# Mutating a nanobody against the Sarcoptes scabiei MSS4-like protein

The target is the guanine nucleotide exchange factor MSS4-like protein of Sarcoptes scabiei.

Target sequence: MAEPEEICEDPPLKFEVNDAGKNAINVYCKIPGCKSLVFLADCALLEQYERVLPIDKTETLVKRFWRIDNMYQFENVSFTQEADTKDGKIKYLACCDCEYGPIGFQDLDTKICYVACDRVCYADCSSR

Starting nanobody, numbered sequentially along the chain: QVQLQESGGGLVQPGGSLTLSCAASGYSISRKSMGWFRQAPGKENEGVAAIDYYDGSTTYADSVKGRFTISRDNAKDTVYLRMNSLKPEDTAIYYCASILILSDNGFRPFYWGQGTQVTVSS

Predicted complex (target, then binder):
């Protein structure tokens, strides 16, 4: 029996996080019709903390991130050039195909990447 | 594979005009936000102008508002920067880039070309 699934607002649900604490399903670009795969199932750990991250020319609070320690686990992500922020030097992440973003950032001190859970899609958004 | 090639730079007197061009090859820019940056000797890169692919809206650095105009020709995969009323402080290497738009005044490049020199001398 399928369990209820909470997409984008309050991950992780049991269905969306596997036994290793990683994303249980593939993660796609949020833009309808794009269909770009950001990363496969079993790639990113859920990390919960609050950080303000710009989108659509507005500063927006993000509460949950998919953490990826190895940037080569991404399928289709673009990185901006380095930016200085109050929290350190980062690169912003965006969809490689449509450049929708920022969907996250890479911390340049640790090289760890963080993808905002509410800026990606967990099903083919073009069908919605 | 994707390449951006700037052209149109040169030497101009104060008060003069130049139009810079940026030709993209390897893909279409019709779904890419584009911008111009510049770097004067001994200074950090400065974002000069940006054009949003979605709605065509434009953003300019305060130092160039009213004097510079960014535009695009998607049929030619080309972006332009028309620079009028040039001043010595506009002297810099100008770079075309694909960009991520962050805020009304903030945008960051993904990658850029080799640059074209603009020199404004009295």
């Amino acid at each position: 029996m399928a369990e209820p699934e909470e997409i984008c607002e309050d991950p992780p649900l049991k269905f969306e996080v596997n036994d290793a604490g990683k994303n249980a399903i593939n993660v796609y670009c949020k833009i309808p019709g794009c269909k770009s795969l950001v990363f496969l199932a079993d790639c990113a750990l859920l990390e919960q903390y609050e950080r303000v991250l710009p989108i659509d020319k507005t500063e927006t609070l993000v509460k949950r991130f998919w953490r990826i320690d190895n940037m080569y686990q991404f399928e289709n992500v673009s990185f901006t050039q380095e930016a200085d922020t109050k929290d350190g030097k980062i690169k912003y992440l965006a969809c490689c195909d449509c450049e929708y973003g920022p969907i996250g950032f890479q911390d340049l001190d640790t090289k760890i990447c963080y993808v905002a859970c509410d800026r990606v899609c967990y099903a083919d958004c073009s069908s919605r | 594979q994707v390449q951006l090639q700037e052209s149109g730079g040169g030497l101009v007197q104060p008060g003069g005009s130049l139009t810079l061009s940026c030709a993209a090859s390897g893909y279409s820019i019709s779904r890419k936000s584009m911008g111009w940056f510049r770097q004067a000797p001994g200074k950090e890169n400065e974002g000069v102008a940006a054009i949003d692919y979605y709605d065509g809206s434009t953003t300019y650095a305060d130092s160039v508002k009213g004097r510079f105009t960014i535009s695009r020709d998607n049929a030619k995969d080309t972006v332009y920067l028309r620079m009028n009323s040039l001043k010595p402080e506009d002297t810099a290497i100008y770079y075309c880039a694909s960009i991520l738009i962050l805020s009304d005044n903030g945008f960051r490049p993904f990658y850029w070309g080799q640059g074209t020199q603009v020199t404004v001398s009295s």

All structures and binding effects below are computed, not measured.

## 1. D52Y+I101L+P109G+F110Y

Binder D52 grazes target K57, and binder I101 packs against the same lysine. Binder P109 rests on target Q81 and shares a backbone hydrogen bond with it. Binder F110 lies against target S78, F79, T80, A94 and E99, with a backbone hydrogen bond to Q81.

With these mutations, the predicted affinity of the binder for the target falls sharply. No reliable bound arrangement emerges, so the starting design remains the incumbent. Glycine may loosen CDR3, or the tyrosine hydroxyl may not fit at 110, but the blame cannot be divided.

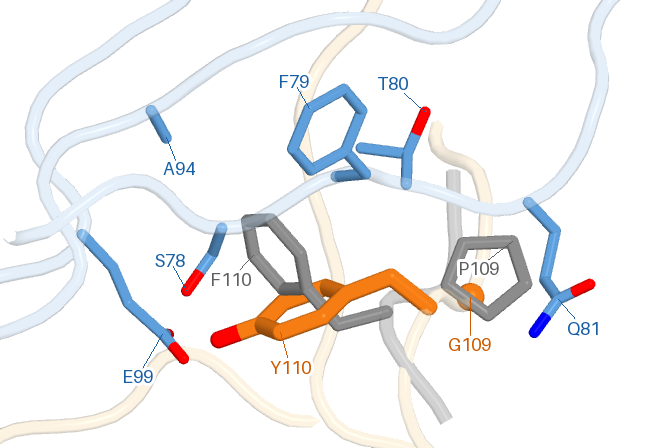
Binder F110Y and P109G are laid onto the earlier pose by target S78, F79, T80, Q81, A94 and E99, with old side chains gray, new ones orange and target residues blue. These views use one predicted model apiece and draw its polar contacts as dashes; the description keeps to bonds found in a majority of the models.

## 2. D104L

Binder D104, in CDR3, makes only glancing contact with target K57.

With D104L applied, predicted binding is greatly reduced. The complex becomes uncertain, and the incumbent stays. An aspartate can attract a lysine without much direct contact, and leucine probably forfeits that attraction.

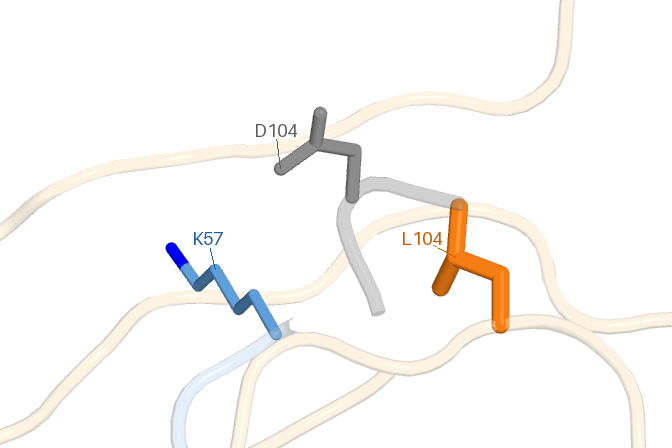
Binder D104L is overlaid on the earlier pose next to target K57.

## 3. L102N

Binder L102, also in CDR3, nestles against target P54, Y92 and P102.

As a result of L102N, much of the predicted affinity is lost. The mutant has no dependable pose and is dropped. Proline and tyrosine rings offer a largely nonpolar surface, where a polar amide would likely shed water without finding good hydrogen-bond partners.

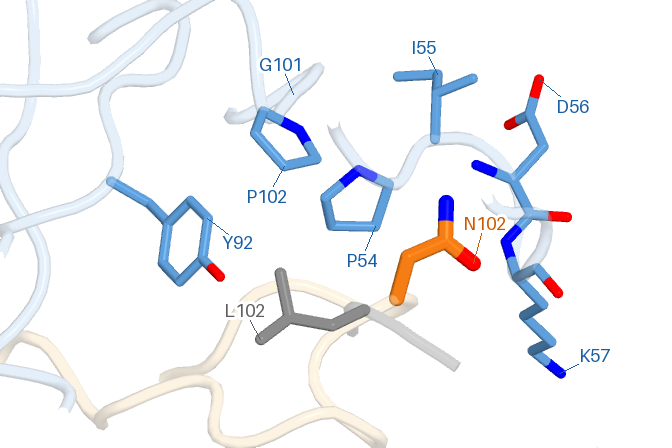
Binder L102N is placed on the earlier pose among target residues including P54, Y92 and P102.

## 4. R31Y

Binder R31, in CDR1, just brushes target C98.

On this prediction, R31Y would make binding weaker. Its placement on the target is unclear, and the incumbent holds. So light a contact explains little, but target C98 is flanked by D97 and E99, which may favor a positive charge nearby.

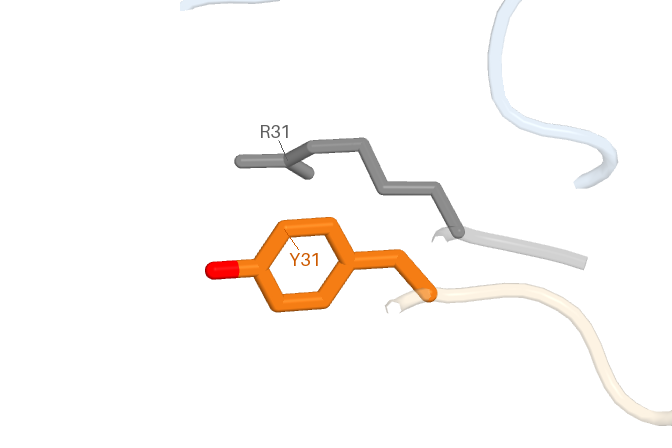
Binder R31Y is shown with no target residue close enough to draw.

## 5. S103D

Binder S103, in CDR3, sits at the fringe of target K57.

With S103D, the computed affinity falls. There is no trustworthy pose, and serine stays. An acid near a lysine looks attractive, but this one adjoins binder D104 and might repel it or change the shape of the loop.

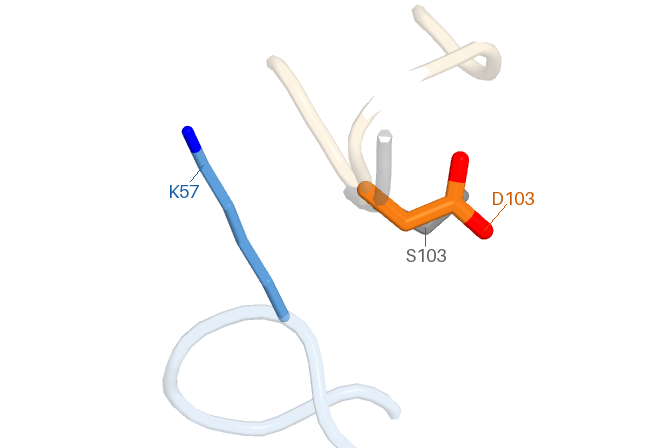
Binder S103D appears beside target K57.

## 6. P109F

Binder P109 packs against target Q81, and their backbones are hydrogen bonded.

With P109F applied, binding is expected to be strongly reduced. The mutant finds no convincing position and is discarded. Proline restricts the backbone, so it plausibly holds this stretch of CDR3 ready to pair with the target in a way phenylalanine cannot.

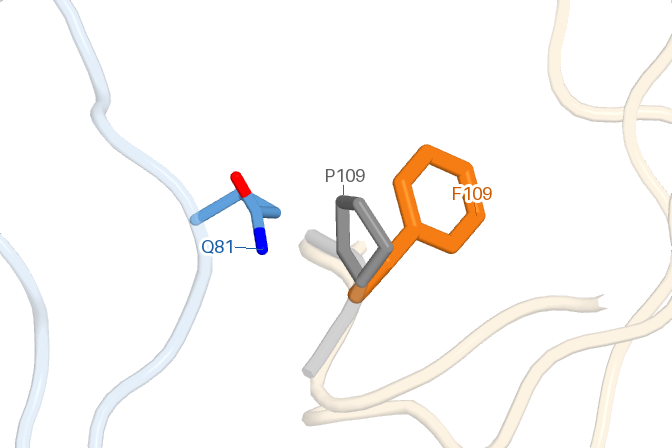
Binder P109F is drawn with target Q81.

## 7. K32H+I99Y+L100Y+L102Y

Binder K32 packs against target E99 and forms a salt bridge with it, while binder I99 only skims that glutamate. Binder L100 sits against target T80, Y92, G101 and P102, and binder L102 against target P54, Y92 and P102.

As a result of these mutations, a great deal of modelled affinity is lost. The docking is unresolved, and the incumbent is unchanged. A mostly neutral histidine would weaken the salt bridge, and the tyrosines could crowd the leucine sites. Either might be enough.

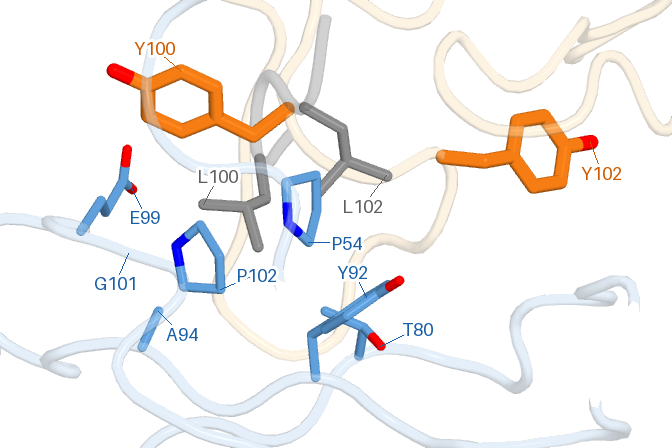
Binder L100Y and L102Y are shown among target residues including P54, T80, Y92, G101 and P102.

## 8. Y53K

Binder Y53, in CDR2, lightly touches target C98.

On this prediction, Y53K would make binding essentially no different. The lysine hydrogen bonds to the backbone of target C98 and E99, but the cost of ordering a flexible, well-hydrated side chain may cancel that benefit. Tyrosine is kept.

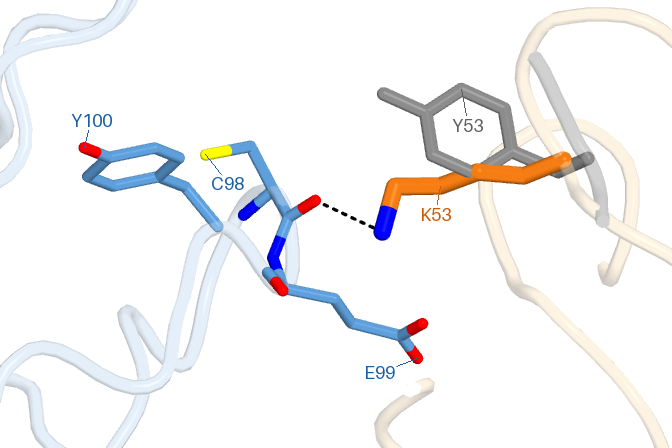
Binder Y53K is shown near target C98, E99 and Y100.

## 9. Y54R

Binder Y54, the next residue in CDR2, has no consistent contact with the target.

With Y54R, the predicted affinity rises, and this mutant becomes the incumbent. The arginine has no consistent partner either, so direct contacts do not explain the gain. Longer-range attraction to the target's acidic residues is one possibility.

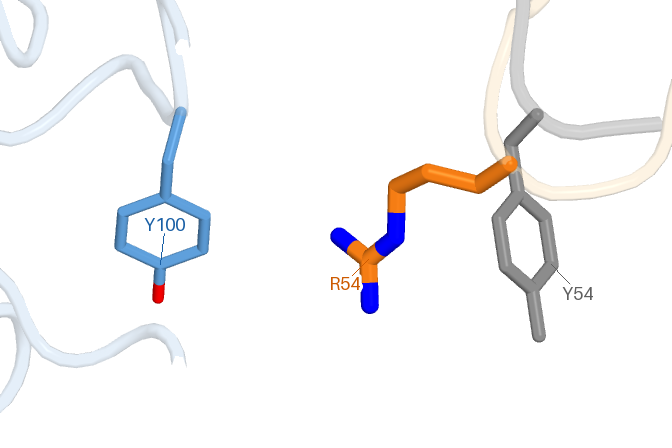
Binder Y54R is pictured with target Y100.

## 10. D52Y+L100S+D104R+R108K

In the new incumbent, binder D52 forms a salt bridge with target K57, which binder D104 grazes. Binder L100 still covers target T80, Y92, G101 and P102. Binder R108 lies along target T80 and A83 and hydrogen bonds to the backbone of E82.

With this set applied, computed binding is severely reduced. No clear complex is predicted, so the Y54R design stays. The set removes both aspartates near target K57, puts a positive charge there and shrinks a well-packed leucine. These are all plausible costs, though none is isolated here.

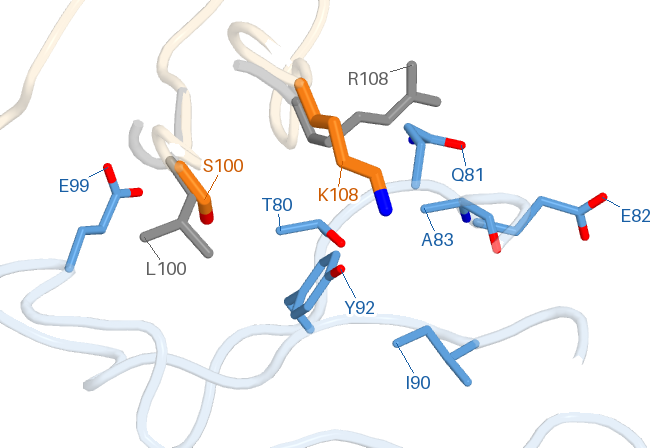
Binder L100S and R108K are superimposed on the earlier pose near target residues including T80, E82, A83 and Y92.

## 11. R31W+S98R+L100Q+P109H

Binder R31 has marginal contact with target I31 and C98, as binder S98 does with target E99. Binder L100 occupies its patch around target Y92, and binder P109 keeps its packing and backbone bond with target Q81.

As a result of these mutations, predicted affinity is lost by a wide margin. The binding mode is undefined, and the set is rejected. A polar glutamine at 100 and the missing proline are reasonable suspects, and they could hide any benefit from an arginine near target E99.

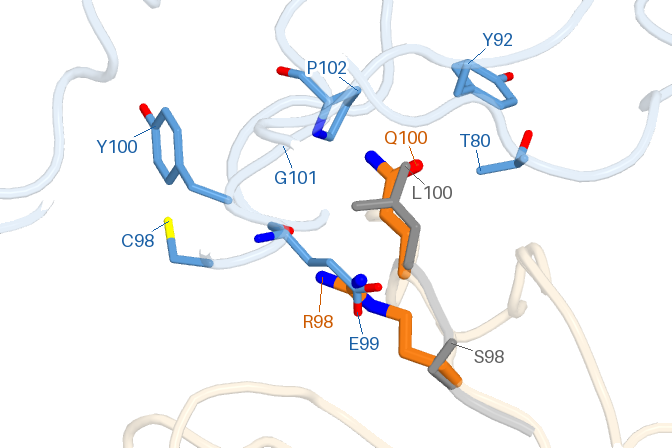
Binder L100Q and S98R are mapped onto the earlier pose by target residues including T80, Y92, E99 and P102.

## 12. R31K+K32R+G106V+R108V

Binder R31 brushes target I31 and C98. Binder K32 hydrogen bonds to the backbone of target D97, besides packing and pairing charges with E99. Binder G106 has no regular partner, and binder R108 contacts target T80, A83 and the E82 backbone.

On this prediction, the combination would make binding much stronger, and it takes over as the incumbent.

Binder K31 now skims target D97, C98 and E99. Binder R32 hydrogen bonds to the backbone of target C96 and D97 and still packs against E99, though without the salt bridge. Binder V108 rests on target T80 and Y92, while V106 stays out of steady contact. Elsewhere, binder R54 gains a salt bridge with target D56.

Arginine's broad guanidinium group may suit that run of backbone carbonyls, and valine may extend the nonpolar cover over target Y92. The credit belongs to the group as a whole.

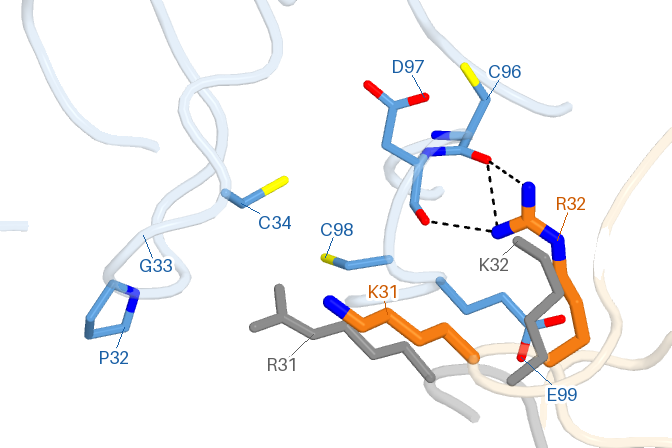
Binder K32R and R31K are shown by target residues including C96, D97, C98 and E99.

## 13. T58R

Binder T58, in CDR2, makes no lasting contact with the target.

With T58R, the predicted affinity stays about where it was. The arginine finds no partner either, which suggests that extra positive charge is not useful just anywhere. The incumbent keeps its threonine.

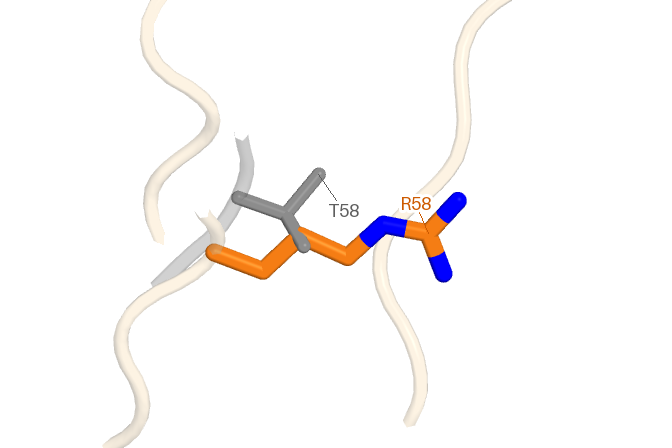
Binder T58R is displayed without target residues, none being near enough.

## 14. L100W

Binder L100 still fits against target T80, Y92, G101 and P102.

With L100W applied, modelled binding is drastically reduced. The mutant cannot be placed with confidence, and leucine stays. Tryptophan is hydrophobic too, but probably too bulky here. Together with the tyrosine, serine and glutamine in earlier combinations, it suggests that the site needs both the size and the nonpolar character of leucine.

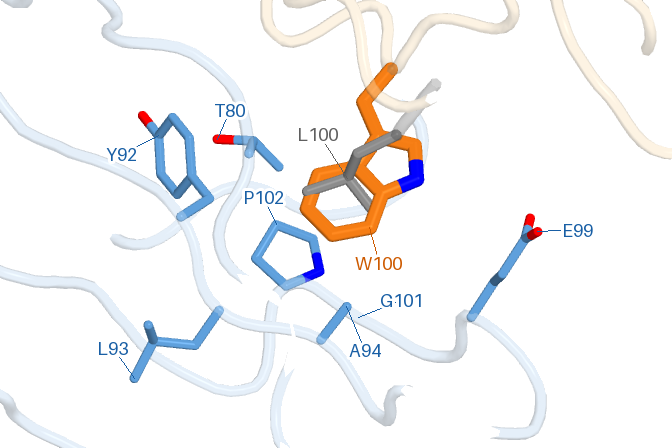
Binder L100W is seen among target residues including T80, Y92, A94, G101 and P102.

## 15. S30E+M34F+T58R+F107W

None of these binder residues contacts the target steadily: S30 and M34 in CDR1, T58 in CDR2 and F107 in CDR3.

As a result of these mutations, predicted affinity is gained, and the mutant becomes the incumbent.

The replacements have no steady target contacts either, but other residues shift. Binder K31 now packs against target C98, binder R54 against target Y100, and the binder's framework residue W112 against target Q81. Binder R54 loses its salt bridge with target D56, and binder P109 stops packing on target Q81 while keeping the backbone bond.

The effect is probably indirect, through the way the loops sit. T58R made little difference alone, so the other mutations likely matter, individually or in combination.

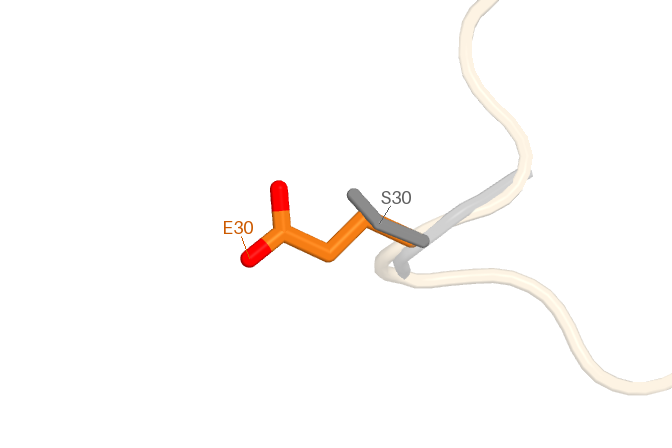
Binder S30E is shown with no target residue within drawing range.

## 16. R32K+R54I+L102W+P109Q

Binder R32 hydrogen bonds to the backbone of target C96, packs against E99 and now has a salt bridge to it. Binder R54 leans on target Y100, binder L102 on target P54, Y92 and P102, and binder P109 bonds to the backbone of target Q81.

On this prediction, these mutations would make binding far weaker. No credible pose remains, and the incumbent stands. Positions 102 and 109 have each been sensitive on their own, and both arginines arrived in improved mutants, so there are several possible causes.

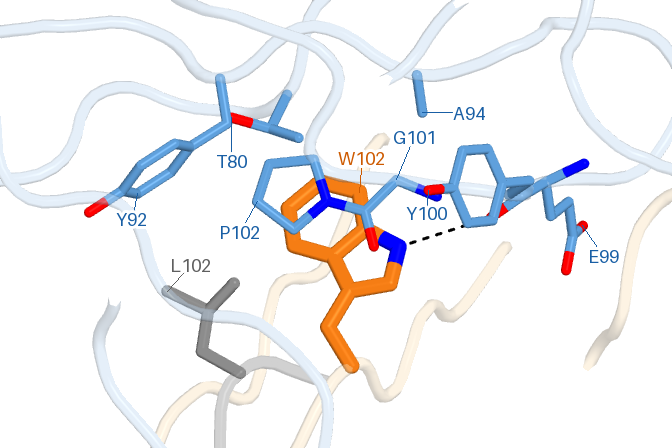
Binder L102W is drawn with target residues including T80, Y92, G101 and P102.

## What the target wants from a binder

The best design overall is mutant 15, which carries S30E+R31K+K32R+M34F+Y54R+T58R+G106V+F107W+R108V. It is predicted to bind far better than the starting nanobody, with a confidently modelled interface.

Final sequence: QVQLQESGGGLVQPGGSLTLSCAASGYSIEKRSFGWFRQAPGKENEGVAAIDYRDGSRTYADSVKGRFTISRDNAKDTVYLRMNSLKPEDTAIYYCASILILSDNVWVPFYWGQGTQVTVSS

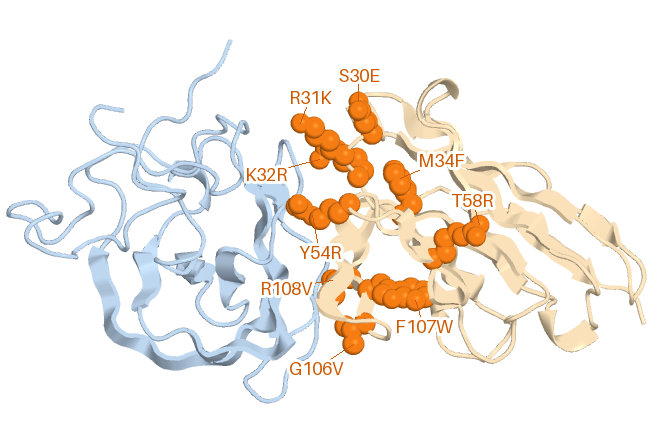
The whole final complex has the target in pale blue, the binder in pale orange and the side chains that differ from the start as orange spheres.

The predictions favor a closely fitted, nonpolar CDR3. Binder L100, L102 and V108 gather around target Y92 and between them cover P54, T80, G101 and P102. Binder F110 spans target S78, F79, T80, A94 and E99, although it is never mutated alone. Target Q81 is held by backbone bonds from binder P109 and F110 and by packing from binder W112.

Around that core, they favor charges matched to their surroundings. Binder K31 and R32 face the target's acidic C96 to E99 loop, binder Y53 hydrogen bonds to the backbone of target C98, and binder R54 rests on target Y100. Binder D104 forms a salt bridge with target K57 in the final model.

The clearest things to avoid, judging by predictions for single mutations, are a bulky ring at binder position 100, a polar residue at 102, and replacing P109 or D104. Tyrosine at 31 and aspartate at 103 are also disfavored, though less strongly. Positions without direct contacts remain worth exploring, since mutants 9 and 15 improve predicted binding from just such sites.